# Mutating a minibinder against 6-pyruvoyltetrahydropterin/6-carboxytetrahydropterin synthase

The surface covered on this synthase consisted of an exposed, histidine-containing β-strand, a neighboring strand and a loop bearing both positive and negative charges. The binder was a 94-residue miniprotein. All structures and outcomes here were computed, so treat them as plausible predictions that no experiment has checked.

Target sequence: MTDHSYELTVRRSFIAQHFLTVPDPGAEGDPHSHQYTVEVRFGGSELGEYGYLVDIDAVEAILDDLEGRYRDQLLNELPEFDGQNPSVERFARLFGDRVEQALTDPTPDHLQIRMWEDEVSWASHSRSLGT

Starting binder: GKNYSFRIKLDENGKVESYEPNSDQEGEAEIKFDRFKAIISSKEEAEKIFEEIKKEYKDKIKKARFVPHYKGKKTYYHLLIIFNNEEDLKIFLQ

Predicted structure:
Amino acid sequence: MTDHSYELTVRRSFIAQHFLTVPDPGAEGDPHSHQYTVEVRFGGSELGEYGYLVDIDAVEAILDDLEGRYRDQLLNELPEFDGQNPSVERFARLFGDRVEQALTDPTPDHLQIRMWEDEVSWASHSRSLGT
Amino acid sequence: GKNYSFRIKLDENGKVESYEPNSDQEGEAEIKFDRFKAIISSKEEAEKIFEEIKKEYKDKIKKARFVPHYKGKKTYYHLLIIFNNEEDLKIFLQ
């Protein structure tokens, strides 16, 4: 979708809990856990001064912090979900918000979060960075 | 990465006898500095283990949760015990 030549991806997995707040949610209306896998993908058309798209050590530190925020939590209780249904689509966007807020490297111009809570399906959120 | 997984061994009375941590990130059971996590296929065994840990270590537990864990179409049971500190976890692991 976005025209960029360079990409860098980091992946993390963690267990967290949620319950669905939709009408008639069945068993999923009670707290339960999933293993979430998040794929954090940066894109850009140019490299920085030293030939990197992004400082991967800085990215790993951001992801360590975010994993610590969500791991073993009931997502519904976290303020960024604001009492709203904690769908994988919403989680992908919120995760991306926090990645963007923490990132200081100006080089990447695109961020995509892909989020799974099972083996076969995922939701994603994409955004432009800094331009 | 930063997680370990292990298997729970039960004695004849269904009490946690031991566990074997490993460095893989598989998600069956995990030790972190202050917590014990396990995913168990039997609800009855998981609930029994959960209640025994809560009873025996009541004063050392900061938070305890027992919930279904969904993995594809299969249902497992997730135990999460967060101890007050690392020392209390070590007492549990003896």

Initially, the binder's third strand paired with the target backbone at S33, while its first helix reached the target's R71 and D72. Each design was compared with the parent sequence, meaning the best one up to that point.

## R65T

With R65T, the binder was predicted to bind better. The arginine, on its third strand, had made a hydrogen bond to target Q17 and a salt bridge to target E77. Threonine kept only the hydrogen bond, so the contacts alone did not explain the gain, though a short side chain may cost less to hold still. R65T was carried forward.

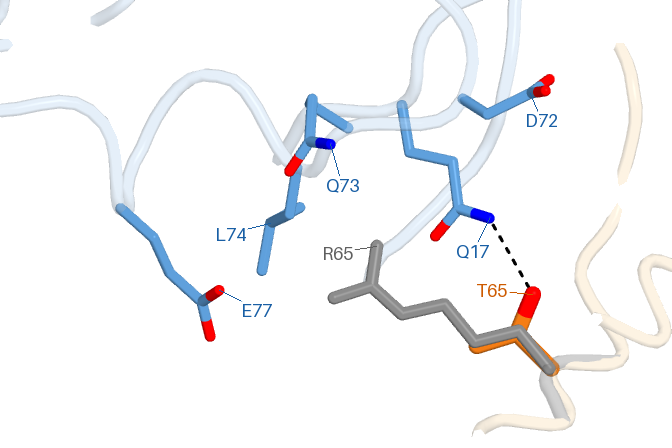
R65T beside target Q17, D72 and E77, with the old side chain gray, the new one orange and target residues blue. Each close-up shows one of several predicted models, with close polar atoms joined by dashes; the text goes by what most predictions agree on, which may be fewer bonds.

## T65N

In simulations of the complex, T65N was predicted to bind more favorably than the parent sequence. Asparagine kept the hydrogen bond to target Q17, but the pose shifted. Binder R35 and K37 lost their salt bridges to target D72, and the N-terminal region engaged: N3 hydrogen-bonded to the target's R71 backbone, S5 bonded to its D72, and R7 rested against its I15. The benefit probably came from this new seating. T65N became the parent sequence.

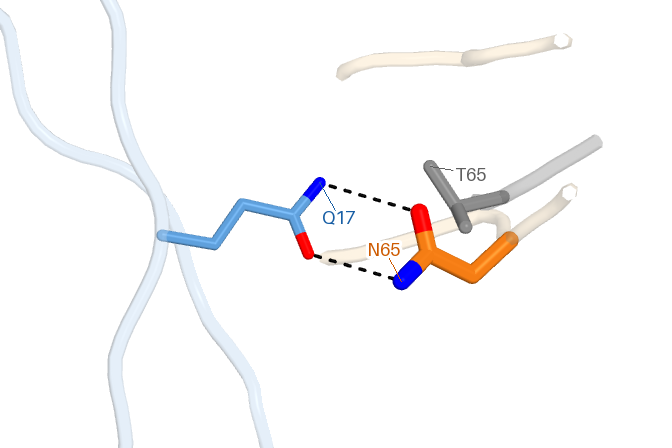
T65N next to target Q17.

## G1R + N3I + P21V

G1R + N3I + P21V was predicted to reduce affinity. Binder position 1 only grazed the target before and after, and position 21 made no lasting contact. Isoleucine at loop position 3 could not replace asparagine's hydrogen bond to the target's R71 backbone. That was a plausible cause, but the three mutations were not separated.

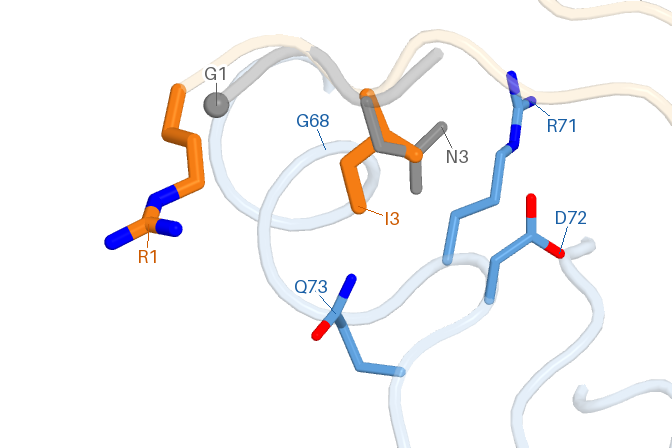
N3I and G1R near target G68, R71, D72 and Q73.

## R7F + N22L + L80F

Modelling suggested that R7F + N22L + L80F would bind far less tightly. On the binder's first strand, R7 had lain against target I15 and formed a salt bridge with target D72; phenylalanine did neither. Binder position 22 stayed out of contact, and F80 leaned on target D72 as leucine had. The pose moved, and the hydrogen bonds from binder N3 and S5 disappeared. Losing the arginine was a reasonable suspect, though not an isolated one.

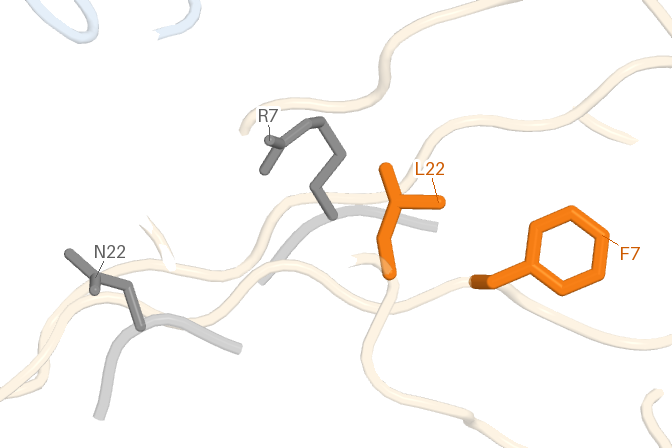
R7F and N22L, with the old binder laid onto the new pose and no target residue close enough to draw.

## S5R + N65D + H78N

The calculations placed S5R + N65D + H78N about level with the parent sequence. Binder R5 replaced a hydrogen bond to target D72 with a salt bridge, but also approached the like-charged target R71. Binder D65 still bonded to target Q17. On the fourth strand, N78 gave up histidine's packing on target I15 and hydrogen bond to target S33. Gains and losses may have cancelled, and the mutations were not kept.

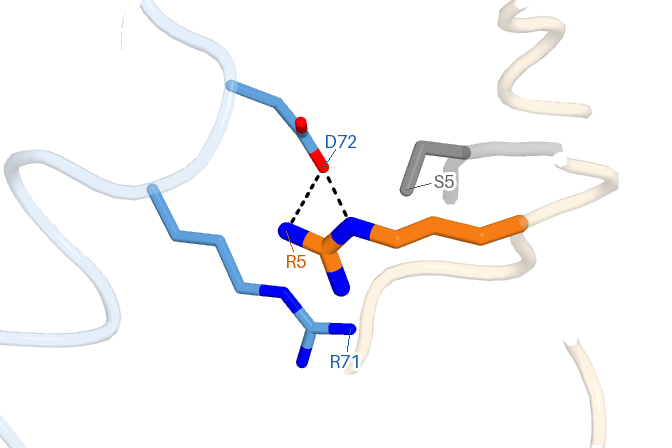
S5R beside target R71 and D72.

## I82G

Given I82G, the binder was expected to bind worse. This fourth-strand isoleucine had only brushed target D72 and Q73, and glycine made no stable contact. Elsewhere, binder N3 gained a hydrogen bond to target Q73, while binder P68 lost its packing against target H32. Glycine is a poor strand former, so it may have loosened the sheet that presented the interface.

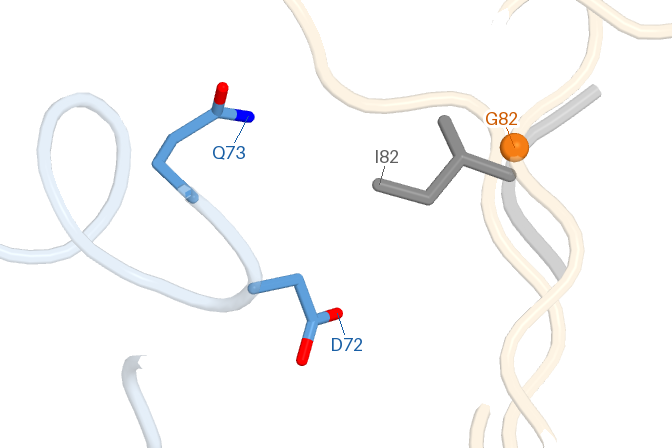
I82G near target D72 and Q73.

## H69L

The H69L variant was computed to bind less favorably than the parent sequence. In the binder's third strand, H69 had made two hydrogen bonds with target S33, one to its backbone, and packed against target H34 and Q35. Leucine contacted target I15 and S33, but its side chain cannot hydrogen-bond. This spot appeared to suit a polar ring better than a purely greasy group.

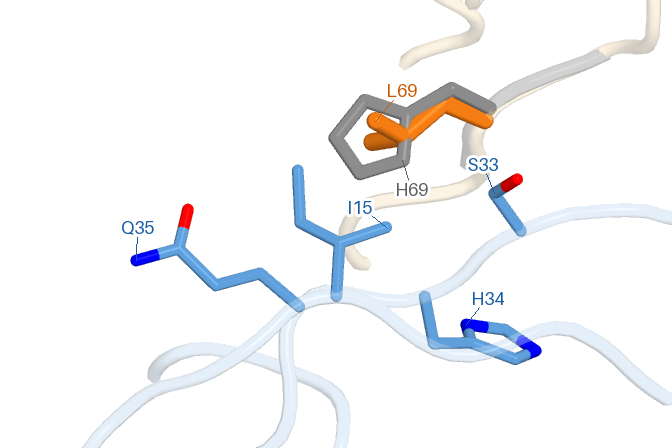
H69L among target I15, S33, H34 and Q35.

## S5Y

S5Y came out as affinity-reducing in the model. Serine's hydrogen bond to target D72 was lost, and tyrosine merely skimmed target R71. Binder N3 and H69 also lost their hydrogen bonds to the target backbone, although binder K63 gained one. The rigid ring may have fitted poorly against the loop and disturbed neighboring contacts.

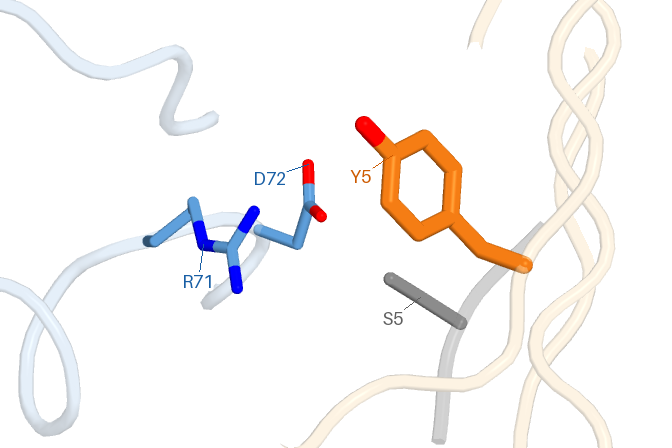
S5Y beside target R71 and D72.

## E20V + P68L + K71I

E20V + P68L + K71I was predicted to bind far more weakly. The model could not place this binder with confidence, so there were no new contacts to interpret. Previously, binder P68 had packed against target H32 and paired backbones with target S33, binder K71 had formed a salt bridge with target E119, and binder E20 had just reached target R71. Any of the three mutations could have contributed.

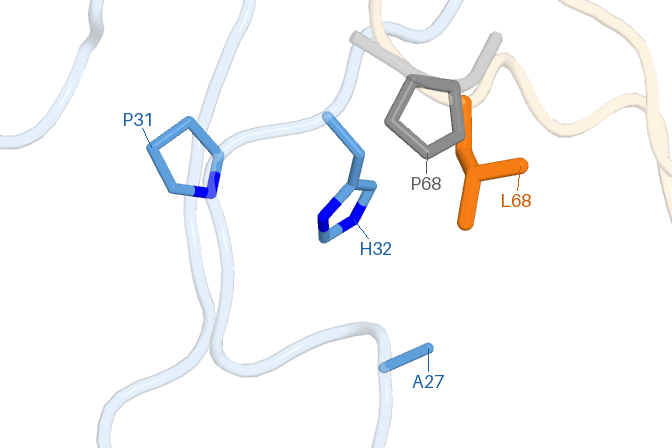
P68L near target A27, P31 and H32.

## N3H + R7Y + N22Y

The calculations put N3H + R7Y + N22Y far below the parent sequence. Binder H3 bonded to target D72 in place of the target's R71 backbone, and binder Y22 made new contacts with target I15 and R71. Binder Y7 still lay against target I15 but could not form arginine's salt bridge to target D72. Extra aromatic packing may have been a poor exchange for that charge pair, though no single mutation could be blamed.

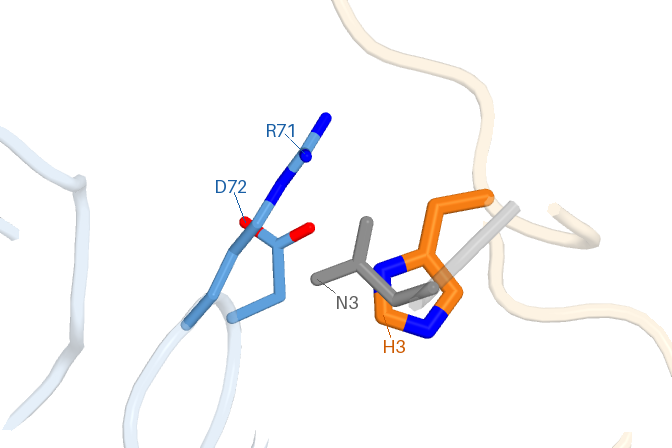
N3H near target R71 and D72, with the old binder laid onto the new pose.

## Y70S

With Y70S, the binder was expected to bind much worse. On its third strand, Y70 had packed against target H32 and H34 and made backbone hydrogen bonds to target S33 and H34. Serine held none of these. The pose shifted, dropping contacts from binder N3, S5 and R7 and restoring the original salt bridges from binder R35 and K37 to target D72. The ring had probably helped hold the paired strands together.

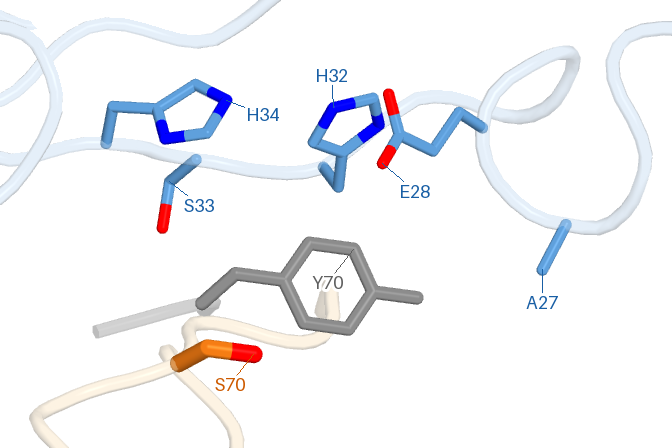
Y70S beside target H32, S33 and H34.

## R7Q

In simulations, R7Q was predicted to bind less favorably than the parent sequence. Glutamine hydrogen-bonded to target D72 but lacked arginine's salt bridge and its packing on target I15. Binder N3 and S5 lost their hydrogen bonds too. As a single mutation, this suggested that a long, positive side chain was worth having here despite the nearby target R71.

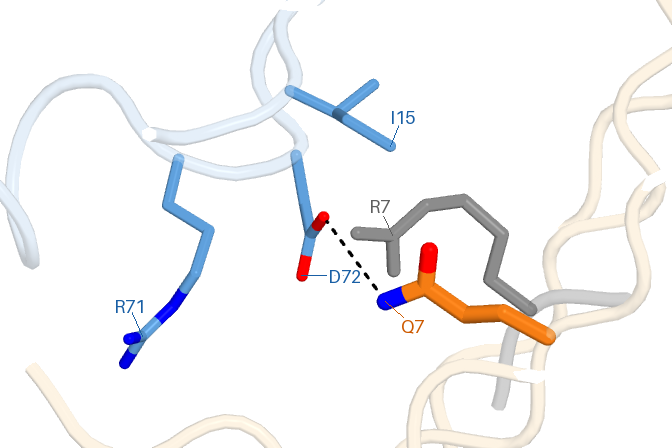
R7Q among target I15, R71 and D72.

## P21V + R35K + V67I

P21V + R35K + V67I was predicted to enhance affinity. Binder V21 only grazed target R71, and helix position 35 remained out of contact. On the third strand, I67 kept valine's packing against target P31 and H32 and also reached target Q17, while binder N65 lost its hydrogen bond to that residue. The added carbon may have filled the space better, but this design alone could not assign credit. All three mutations entered the parent sequence.

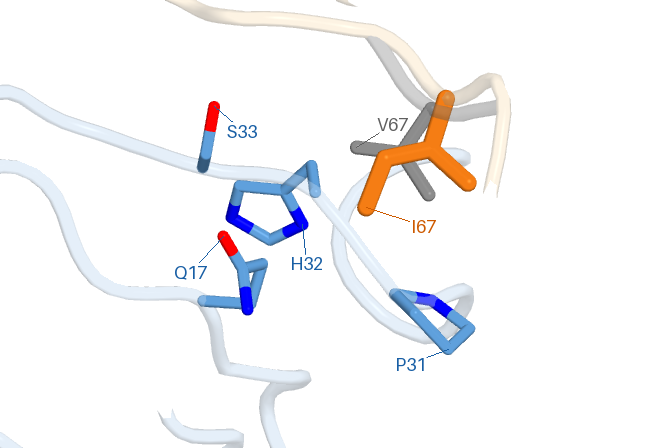
V67I beside target Q17, P31, H32 and S33.

## S5V

Modelling suggested that S5V would bind about as tightly as the parent sequence. Valine lost serine's hydrogen bond and hardly touched target D72. Binder K63 exchanged its salt bridge with target E77 for hydrogen bonds to target Q17 and the D72 backbone, and binder N65 bonded to target Q17 again. The serine's bond therefore seemed replaceable, making bulk a likelier problem for the earlier tyrosine. Serine was retained.

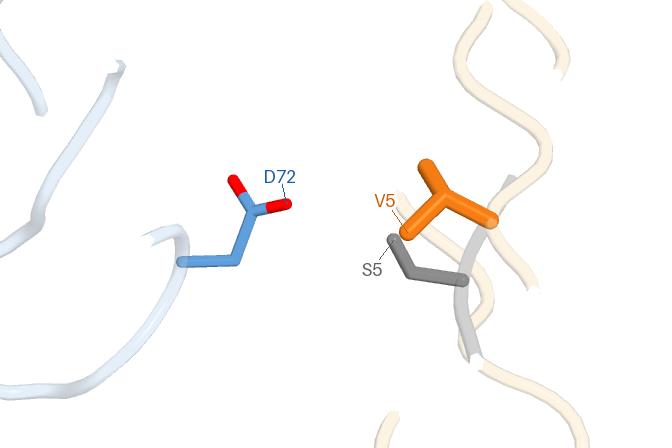
S5V next to target D72.

## I67V

The calculations placed I67V below the parent sequence. Valine still packed against target P31 and H32 but no longer reached target Q17. Binder N65 regained its hydrogen bond there, while binder K71 lost packing against target E119. Because V21 and K35 stayed in the binder, this reversal isolated position 67 and supported isoleucine as a contributor to the earlier gain.

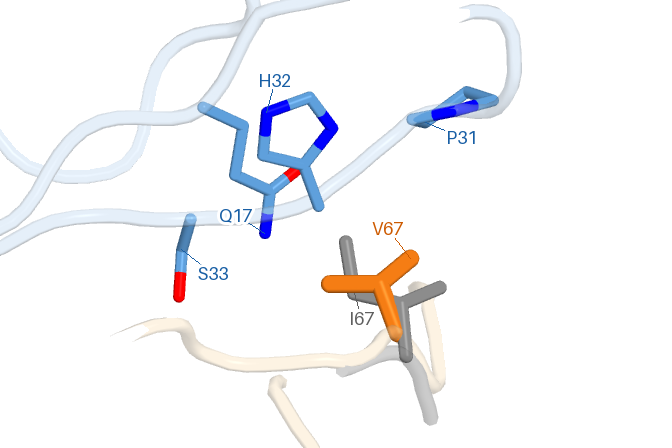
I67V beside target Q17, P31, H32 and S33.

## F36L

Given F36L, the binder was expected to bind about the same. Neither side chain at this position in the first helix made lasting contact with the target, so the interface apparently had little reason to prefer one. The mutation was not carried forward.

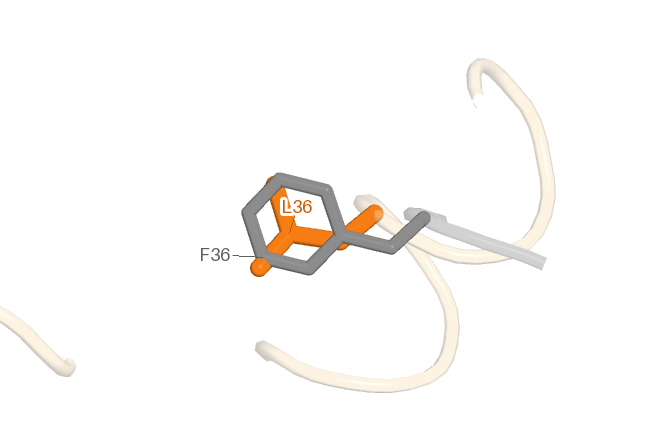
F36L, with no target residue close enough to draw.

## H78L

The H78L variant was computed to bind less favorably than the parent sequence. Binder H78 had been in only light contact with target I15 and S33, whereas leucine packed against target I15, so the direct contacts did not explain the decline. One possible cost was that binder R7 now sat close to the like-charged target R71.

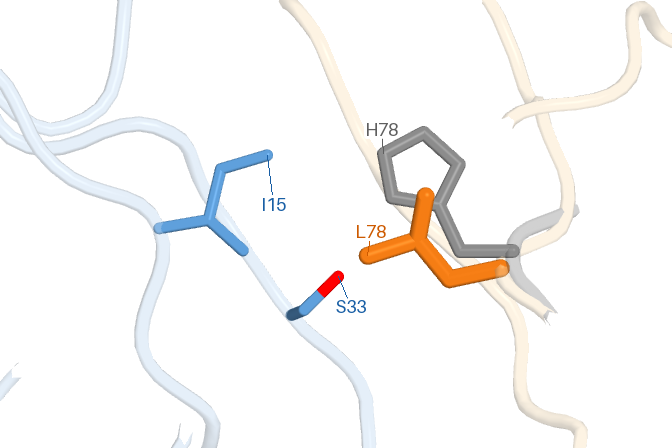
H78L near target I15 and S33.

## Y70Q

Y70Q was predicted to reduce affinity. Glutamine still packed against target H32 and H34 and paired backbones with target S33, but the backbone hydrogen bond to target H34 was lost. So were the bond from binder H69 to the target's S33 backbone and the salt bridge from binder K63 to target E77. The penalty was smaller than serine's against the earlier parent sequence, suggesting that a longer side chain partly substituted for the ring.

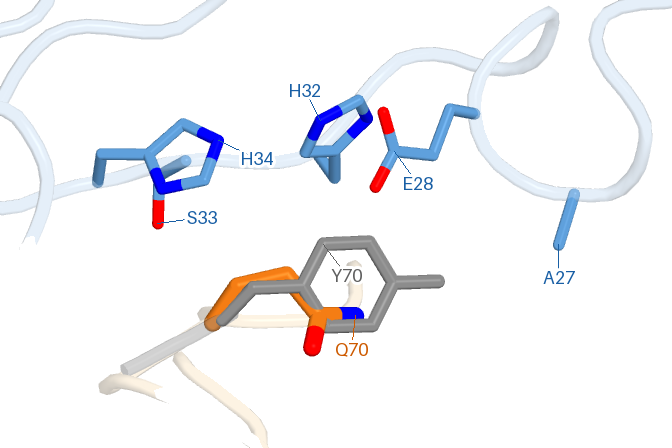
Y70Q beside target H32, S33 and H34.

## The final design and what the target wanted

The best design carried P21V + R35K + R65N + V67I. It was predicted to bind far better than the starting binder, with a confidently modelled interface.

Final binder: GKNYSFRIKLDENGKVESYEVNSDQEGEAEIKFDKFKAIISSKEEAEKIFEEIKKEYKDKIKKANFIPHYKGKKTYYHLLIIFNNEEDLKIFLQ

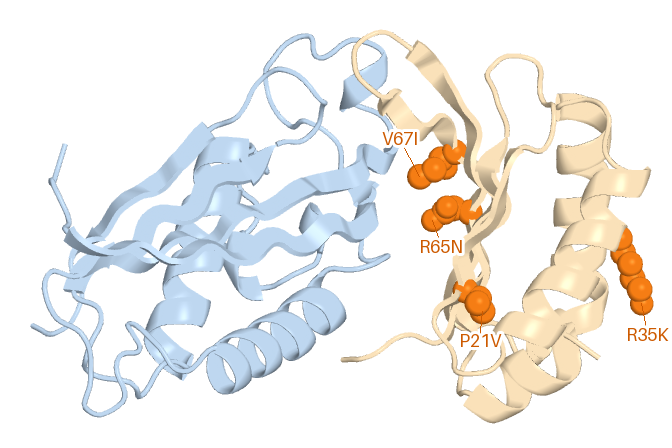
The final complex, with the target pale blue, the binder pale orange and side chains that differ from the start shown as orange spheres.

The predictions favored an interface built on binder positions 67 to 70, with backbone pairing at target S33. Position 67 preferred isoleucine to valine, spanning target Q17, P31 and H32. Position 69 favored a histidine that could hydrogen-bond to target S33, and position 70 an aromatic ring against target H32 and H34. Binder P68 shared in the pairing but was never mutated alone. Nearby, position 65 did best with a short polar side chain, asparagine.

The other favored anchor was binder R7, lying against target I15 and pairing its charge with target D72. Binder position 5 tolerated compact serine or valine. The final model also had salt bridges from binder E20, K63 and K71 to target R71, E77 and E119, respectively, though none of those binder residues was tested individually.

The predictions argued against shrinking binder Y70, neutralizing R7, or introducing tyrosine at position 5 or glycine at 82. Leucine in place of binder H69 or H78 was also disfavored, even though both leucines reached target I15: added hydrophobic contact did not by itself improve predicted binding.